The binder covers a surface of a bacterial multi-ubiquitin domain-containing protein where a strand lies beside a short helix with acidic and hydrophobic side chains, followed by a polar loop. The binder is a nanobody, numbered sequentially rather than by an antibody scheme. All structures are predicted, and every effect reflects a computed assessment of the interface, not a measurement.

Target: MEQQQRIGTQVEGKFFTIFVDGKEFHLEQSTITGGEIMDLAGISRDVGLIQILEDGTQVQVQPDEVVELQPGRRFKKAPRFVRG

Starting design: DVQLVESGGGLVQAGGSLGLSCAASGTISSRNVMGWYRQAPGKQREMVATSISSGVTSYADSAKGRFTISRDNAKNTVYLQMNSLKPEDTAVYYCNYLEILGDGGTYDYWGQGTQVTVSS

Modelled complex:
Amino acid sequence: MEQQQRIGTQVEGKFFTIFVDGKEFHLEQSTITGGEIMDLAGISRDVGLIQILEDGTQVQVQPDEVVELQPGRRFKKAPRFVRG
Amino acid sequence: DVQLVESGGGLVQAGGSLGLSCAASGTISSRNVMGWYRQAPGKQREMVATSISSGVTSYADSAKGRFTISRDNAKNTVYLQMNSLKPEDTAVYYCNYLEILGDGGTYDYWGQGTQVTVSS
Repeated sequence: MEQQQRIGTQVEGKFFTIFVDGKEFHLEQSTITGGEIMDLAGISRDVGLIQILEDGTQVQVQPDEVVELQPGRRFKKAPRFVRG
Repeated sequence: DVQLVESGGGLVQAGGSLGLSCAASGTISSRNVMGWYRQAPGKQREMVATSISSGVTSYADSAKGRFTISRDNAKNTVYLQMNSLKPEDTAVYYCNYLEILGDGGTYDYWGQGTQVTVSS
């Protein structure tokens, strides 16, 4: 089995910390989609994702929406319906 | 079902390096998370690094800058390169395959675990 190396595709030494449902994730890239955040955090994409802004405002993030990473961006899974 | 075959692990001196490998086989979903977790004696199992199918990676704070996760989707294999190892990294390391279900649920598959021991 041949080992794959990541060469020239990574911004070495730069990490963006985000929080999803209070869990810390350190990402080595400048952008991510809402769907990728959900995948990363183990949230089914049909549940949905909420970003919590610095002023406390909560906004929905669409799965195909590109999010620019900045340190400390906070997310949570969208509230579940308990009745269908 | 998914089966995970891990390799790597062993004894290494502080400051050294070690590589882990985990190959997944069986019914592989197009949307999954593979990664490495570890459990030290007396501690809860904790995430070390994960990689989603699209290639996005994430790291625990204790691993960033020292560990590198990579994956080969064609081989359904995930790798963990561990550099600058510390005695605190001593743990059983487990490969994880997380299937994300459409109803908001998940299902985890786990490898058998491999011991990593970092001597001071």

Initially, CDR2 spans the target's strand around H26 and its helix from E36 to L40. CDR1 meets target R45, and CDR3 lies along target G42 and S44.

## Variant 1: positions 58 and 59

S58L+Y59S is predicted to weaken binding greatly. Binder S58 sits at the edge of contact with the target strand, while Y59 rests against target F15 and shares a backbone hydrogen bond with H26. The variant has no reliable pose. Crowding at 58 or loss of the aromatic ring could be responsible, and the starting design stays.

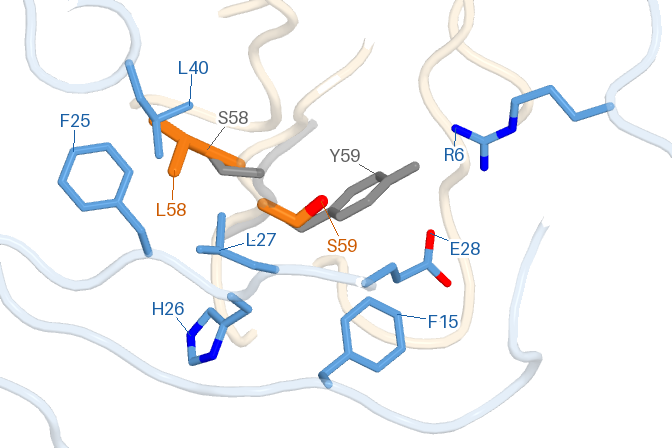
S58L+Y59S is overlaid on the earlier pose near target F15, F25 and H26, with old side chains gray, new ones orange and target residues blue. Here and below, any dashes link polar atoms that lie close in one sampled model; the discussion ignores those that don't recur across predictions.

## Variant 2: positions 50 and 102

With T50L+G102S, the modelled interaction gets stronger. Binder L50 packs against target L40, which threonine only grazed. S102 gives up glycine's backbone hydrogen bond to target S44 and makes little contact. The added hydrophobic packing is the likelier cause, though the replacements are not separated. Both carry forward.

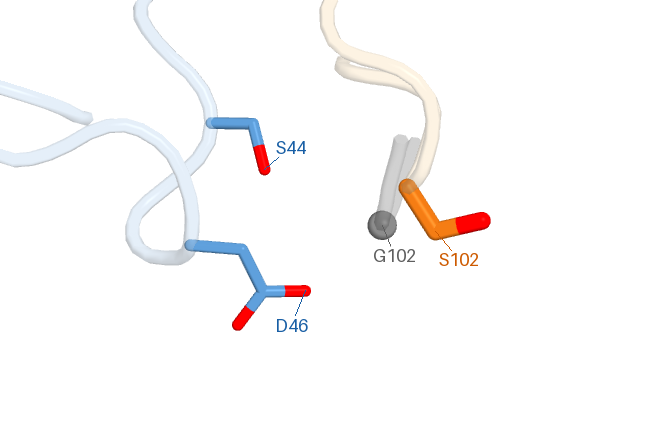
G102S is shown beside target S44 and D46.

## Variant 3: position 58

S58L alone makes predicted affinity much lower. In the best design so far, S58 hydrogen-bonds to the backbone of target H26 and touches L40. With leucine, the nanobody cannot be placed confidently, which suggests too little room between strand and helix for a bulky side chain.

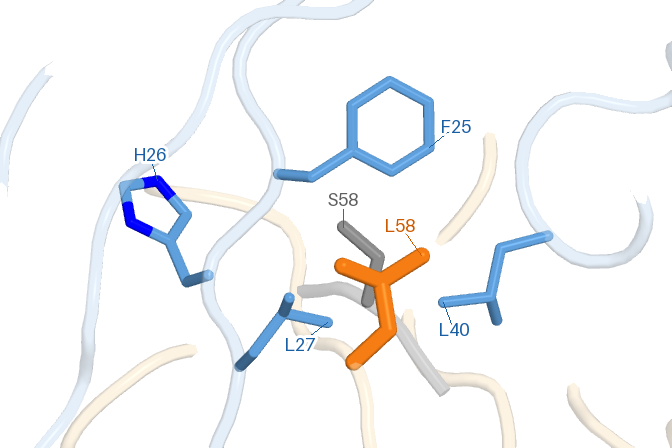
S58L is shown with target F25, H26, L27 and L40.

## Variant 4: positions 54, 102 and 104

Predicted binding is far weaker with S54Y+S102R+G104H. Binder S54 had hydrogen-bonded to target E36, while S102 and G104 skimmed the loop around target S44. No dependable pose remains. All three residues grow, so crowding is plausible, but no single replacement can be blamed.

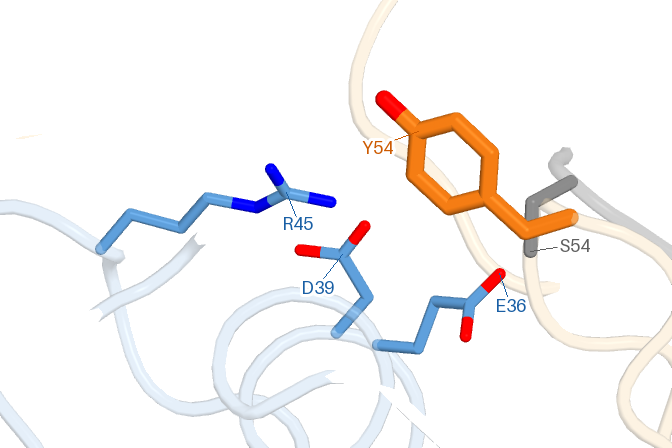
S54Y is superimposed on the earlier pose beside target E36, D39 and R45.

## Variant 5: position 57

T57I lowers predicted affinity. Either side chain only brushes target H26 through Q29, and elsewhere binder R31 gains a salt bridge to target D39. These contacts do not explain the decline. Threonine is retained.

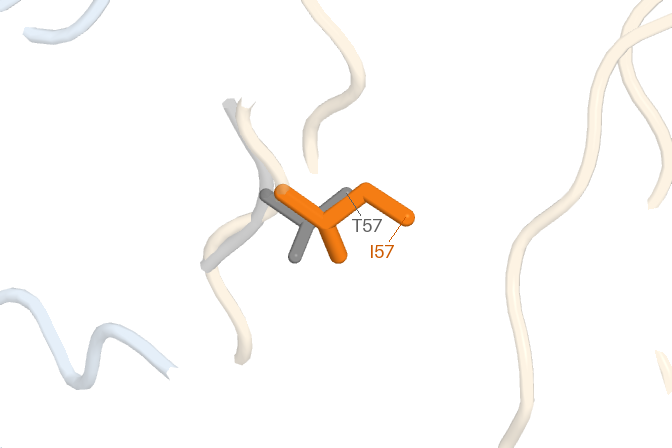
T57I appears with no target residue close enough to draw.

## Variant 6: positions 31, 52 and 104

The modelled interaction gets much weaker with R31Y+I52L+G104R. Beforehand, binder R31 lay against target R45, I52 covered target E36, D39 and L40, and G104 hardly reached the target. The variant yields no trustworthy pose, leaving the three effects unresolved.

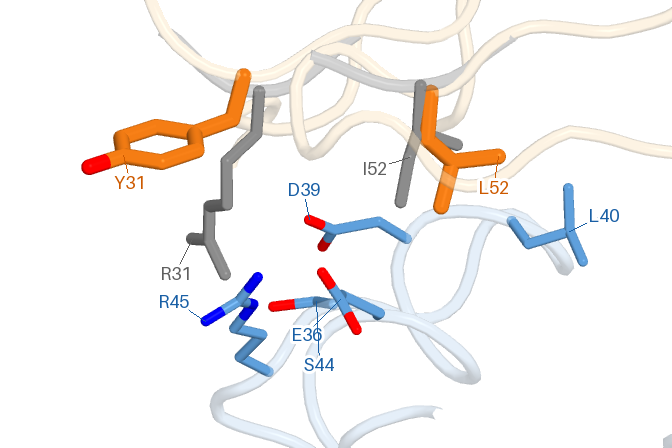
R31Y+I52L is laid onto the earlier pose near target E36, D39, L40 and R45.

## Variant 7: positions 50 and 102

L50W+S102M is predicted to weaken binding sharply. Binder L50 had packed against target L40, whereas S102 was peripheral, and the pose now becomes uncertain. Tryptophan may be too large for the space leucine occupies, although methionine could contribute.

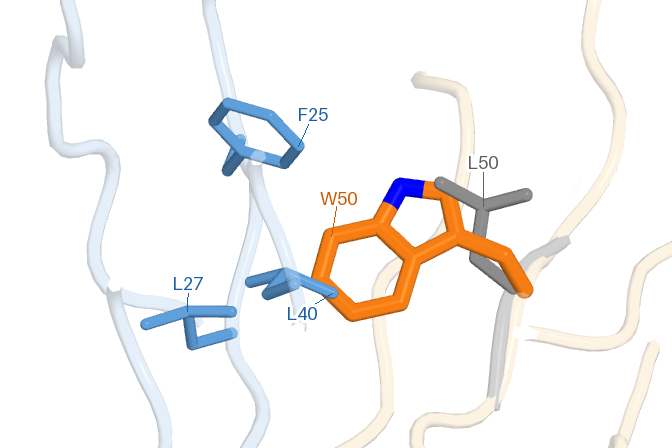
L50W is overlaid on the earlier pose beside target F25, L27 and L40.

## Variant 8: positions 31 and 53

Predicted affinity is higher with R31Y+S53A. Binder R31 had placed a positive charge next to target R45. Tyrosine keeps that contact without the repulsion and also lies against target D39. Position 53 has no steady contact before or after, while binder S58 gains packing with target F25.

Charge relief is a reasonable explanation, though A53 may act indirectly. The result also suggests that R31Y was not the main liability in variant 6. Both replacements enter the best design so far.

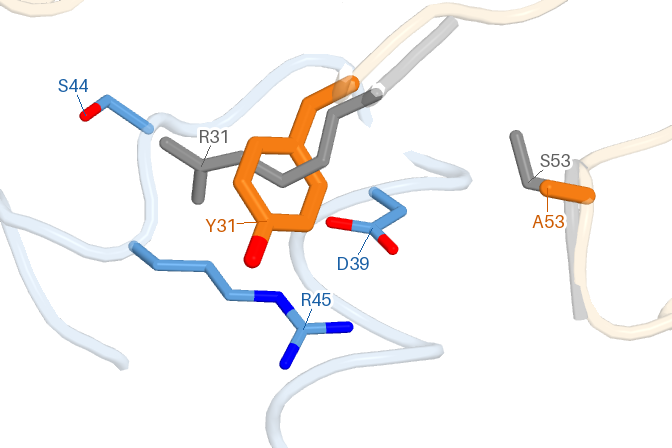
R31Y+S53A is shown with target D39, S44 and R45.

## Variant 9: positions 50 and 102

L50T+S102D leaves predicted binding far weaker. Binder L50 had been touching both F25 and L40 of the target, and no convincing pose survives. Threonine supported a pose in the starting design, so lost packing may be only part of the cause: aspartate at 102 could also be repelled by nearby target D46.

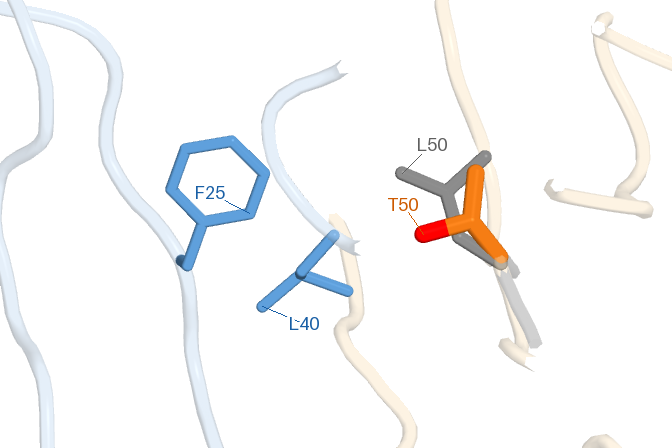
L50T is shown beside target F25 and L40.

## Variant 10: positions 31 and 52

Y31R+I52L weakens the modelled interaction. Arginine again brings like charge close to target R45 and loses the contact with D39. Binder L52 reaches the same helix residues as isoleucine, but binder V33 and S54 lose packing against target L40 and E36, respectively. Renewed repulsion and altered branching at 52 may both matter.

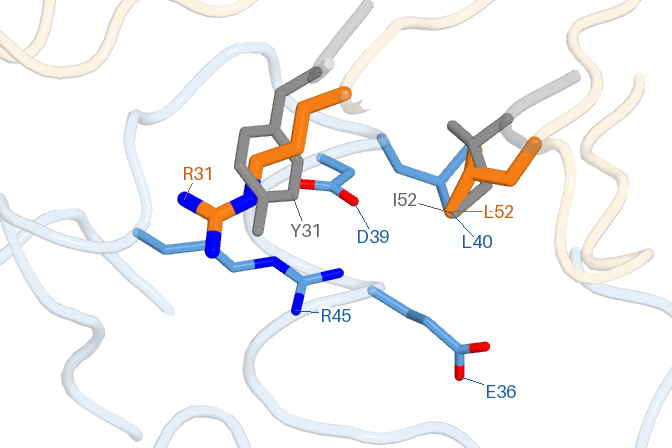
Y31R+I52L appears with target E36, D39, L40 and R45.

## Variant 11: positions 50, 52 and 59

Predicted affinity is much lower with L50Y+I52R+Y59N. Binder L50 and I52 had covered target L40 and its surroundings, and Y59 had rested on target F15. The variant cannot be positioned reliably, perhaps because it adds bulk, introduces charge and removes an aromatic contact all at once.

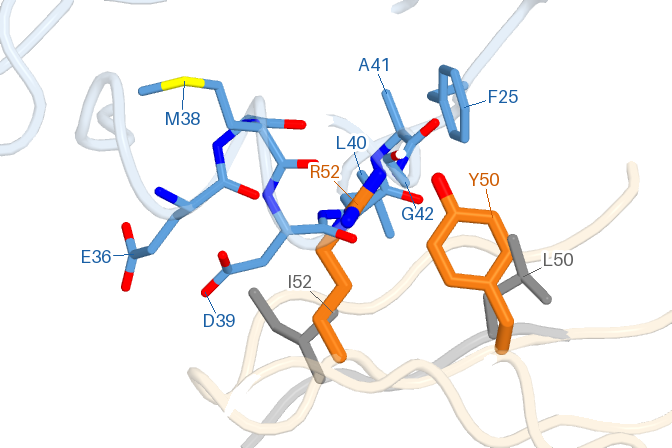
L50Y+I52R is placed on the earlier pose near target F25, E36, D39 and L40.

## Variant 12: positions 54 and 106

S54A+T106H is predicted to weaken binding greatly. Alanine lacks the hydroxyl with which binder S54 can hydrogen-bond to target E36, and histidine may fit poorly where T106 lay against target G42. No confident arrangement emerges, and either replacement could be the cause.

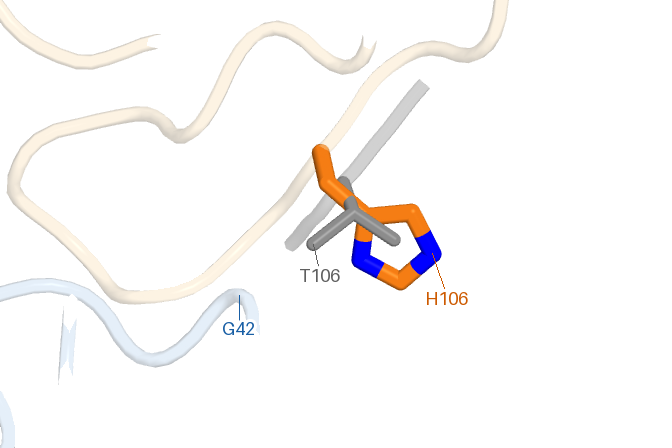
T106H is overlaid on the earlier pose beside target G42.

## Variant 13: position 50

With L50Y alone, the modelled interaction gets far weaker. Leucine's packing against target F25 and L40 gives way to an uncertain pose. Together with the tryptophan variant, this suggests that the site cannot accommodate a large aromatic ring. L50Y could also account for variant 11 by itself.

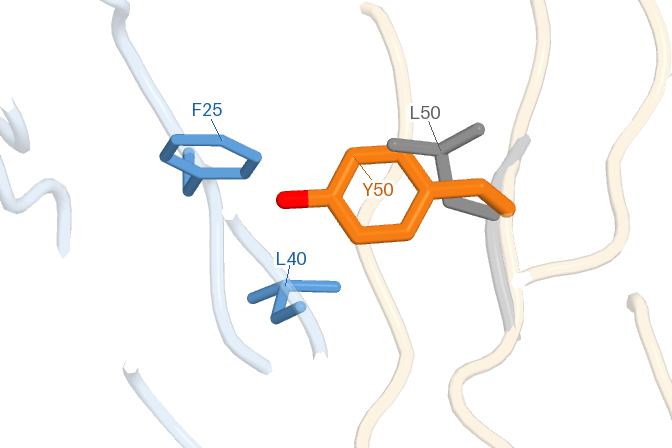
L50Y is superimposed on the earlier pose near target F25 and L40.

## Variant 14: position 58

S58A is predicted to strengthen binding. Alanine keeps the packing against target F25 and L40 but loses serine's hydrogen bond to the H26 backbone. Meanwhile, binder D61 gains a backbone hydrogen bond with target H26. Given the leucine result, this site seems to prefer a side chain that is both nonpolar and small. A58 carries forward.

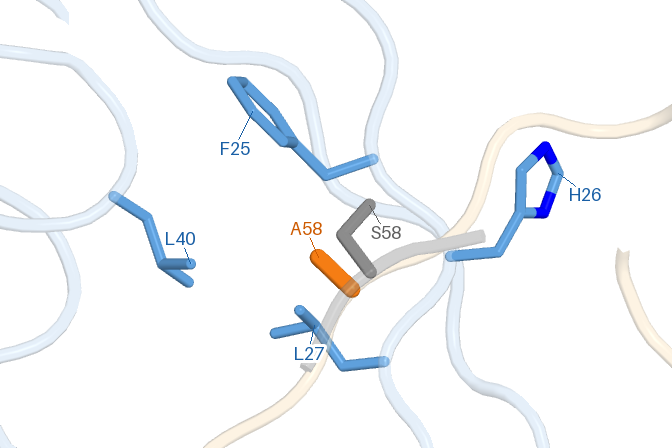
S58A is shown among target F25, H26, L27 and L40.

## Variant 15: position 56

V56D makes predicted binding much weaker. Valine had nestled against target Q29, I32, E36 and L40, and aspartate leaves no reliable pose. Burying a carboxylate among hydrophobic side chains, next to acidic E36, is probably costly.

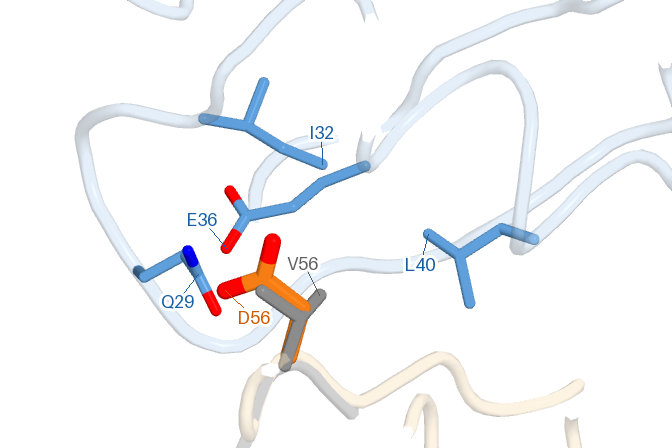
V56D is laid onto the earlier pose among target Q29, I32, E36 and L40.

## Variant 16: positions 54, 59 and 104

Predicted affinity is far lower with S54D+Y59V+G104D. Binder D54 trades a hydrogen bond to target E36 for like-charge proximity. V59 retains contact with target F15 and the backbone bond to H26. Position 104, previously marginal, now touches target V47 and forms salt bridges with K77 and R80. Repulsion at 54 or the smaller side chain at 59 may outweigh those additions, since exposed salt bridges often contribute little.

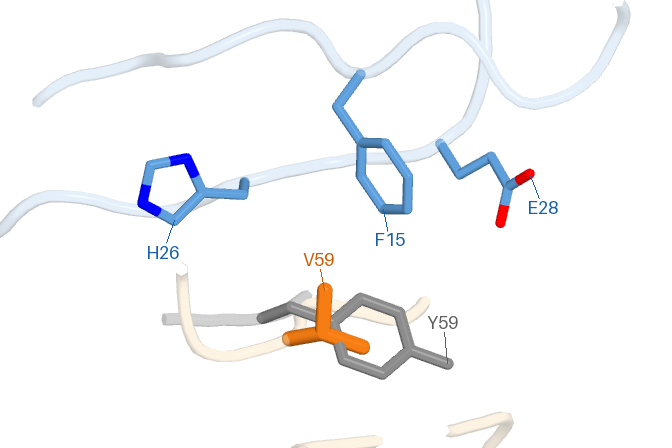
Y59V is shown with target F15, H26 and E28.

## Variant 17: position 50

The modelled interaction gets weaker with L50K. Lysine still lies against target L40 and hydrogen-bonds to its backbone, but contact with target F25 disappears, as does the bond between binder D61 and target H26. Its flexible chain apparently fits better than a ring, though partly burying its charge may carry a cost.

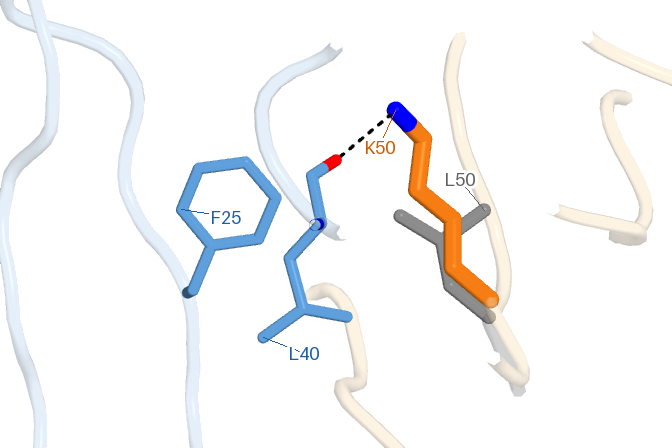
L50K appears beside target F25 and L40.

## Variant 18: positions 29, 30 and 33

Predicted binding is stronger with S29A+S30K+V33A. Binder positions 29 and 30 have no steady target contact in either form, and position 33 goes from grazing target D39 and L40 to grazing only D39. Elsewhere, binder Y31 picks up packing with target D39, and G104 gains a backbone hydrogen bond to target S44. Binder L50 loses its packing, and D61 its backbone bond.

A small shift in how the nanobody sits could explain this, but the contacts single out no replacement. All three are kept.

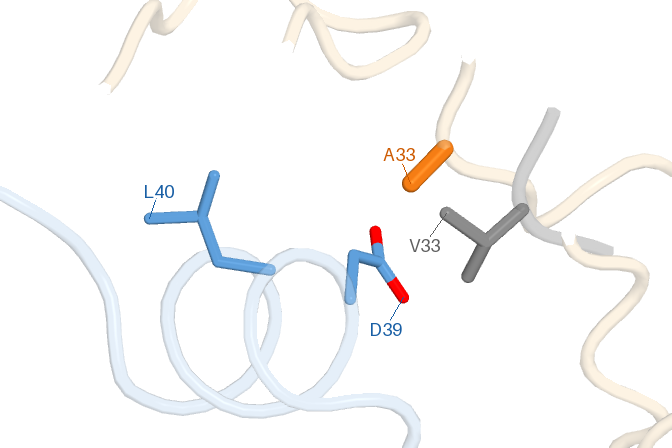
V33A is shown near target D39 and L40.

## Variant 19: position 100

I100F leaves predicted affinity essentially unchanged. Phenylalanine keeps isoleucine's contacts with target D39, G42 and S44 and adds I43. Binder L50 regains target L40, but Y31 loses target D39 and L101 loses its backbone hydrogen bond to target S44. The gains and losses may cancel, and isoleucine stays.

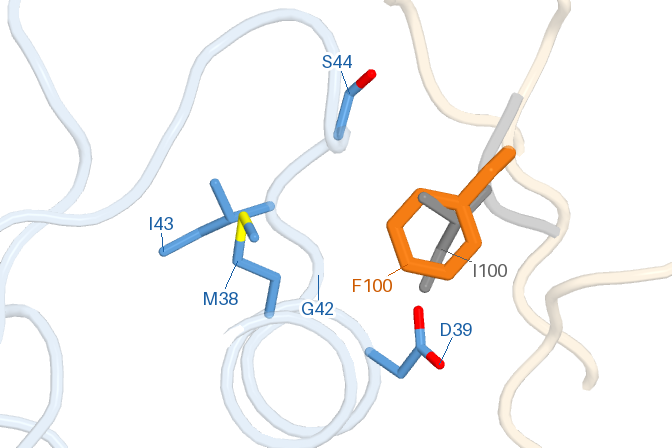
I100F is shown with target D39, G42, I43 and S44.

## The resulting design

The best design overall is variant 18, which carries S29A+S30K+R31Y+V33A+T50L+S53A+S58A+G102S. Its predicted binding is much stronger than the starting design's, and its interface is modelled with confidence.

Final design: DVQLVESGGGLVQAGGSLGLSCAASGTIAKYNAMGWYRQAPGKQREMVALSIASGVTAYADSAKGRFTISRDNAKNTVYLQMNSLKPEDTAVYYCNYLEILSDGGTYDYWGQGTQVTVSS

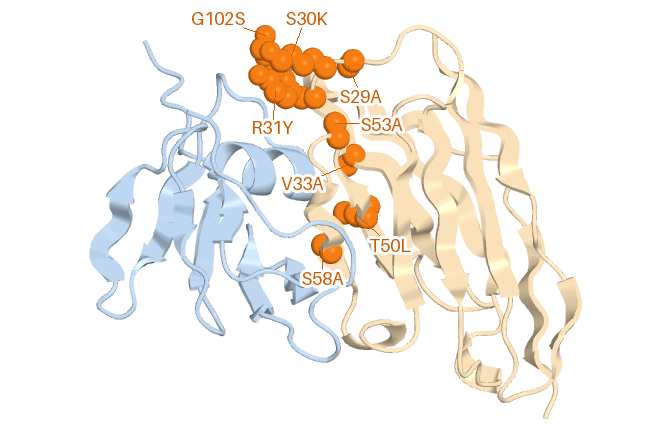
The final complex shows the target in pale blue and the binder in pale orange, with side chains that differ from the start as orange spheres.

## What this target wants

The predictions favor an interface carried by compact CDR2 side chains. Binder I52 and V56 supply branched hydrophobic surfaces against the target helix, S54 hydrogen-bonds to target E36, and small A58 fits against target F25 and L40. Binder Y59 covers target F15 and pairs with the H26 backbone. Leucine is the preferred residue among those tried at 50, although its packing does not persist in the final model.

Around this core, the predictions favor neutral tyrosine at binder position 31, beside target R45. CDR3 holds the target loop through packing by I100 and T106 and backbone hydrogen bonds from L101 and G104, and position 100 also accepts phenylalanine. The preferences at 31, 52, 54, 59 and 106 are less certain because they come only from combined replacements.

The clearest things to avoid, as modelled, are bulk at binder position 58, a large ring or positive charge at 50, negative charge at 56 and isoleucine at 57. Like charges facing target E36 or R45 also appear unfavorable, and new salt bridges elsewhere should not be expected to compensate.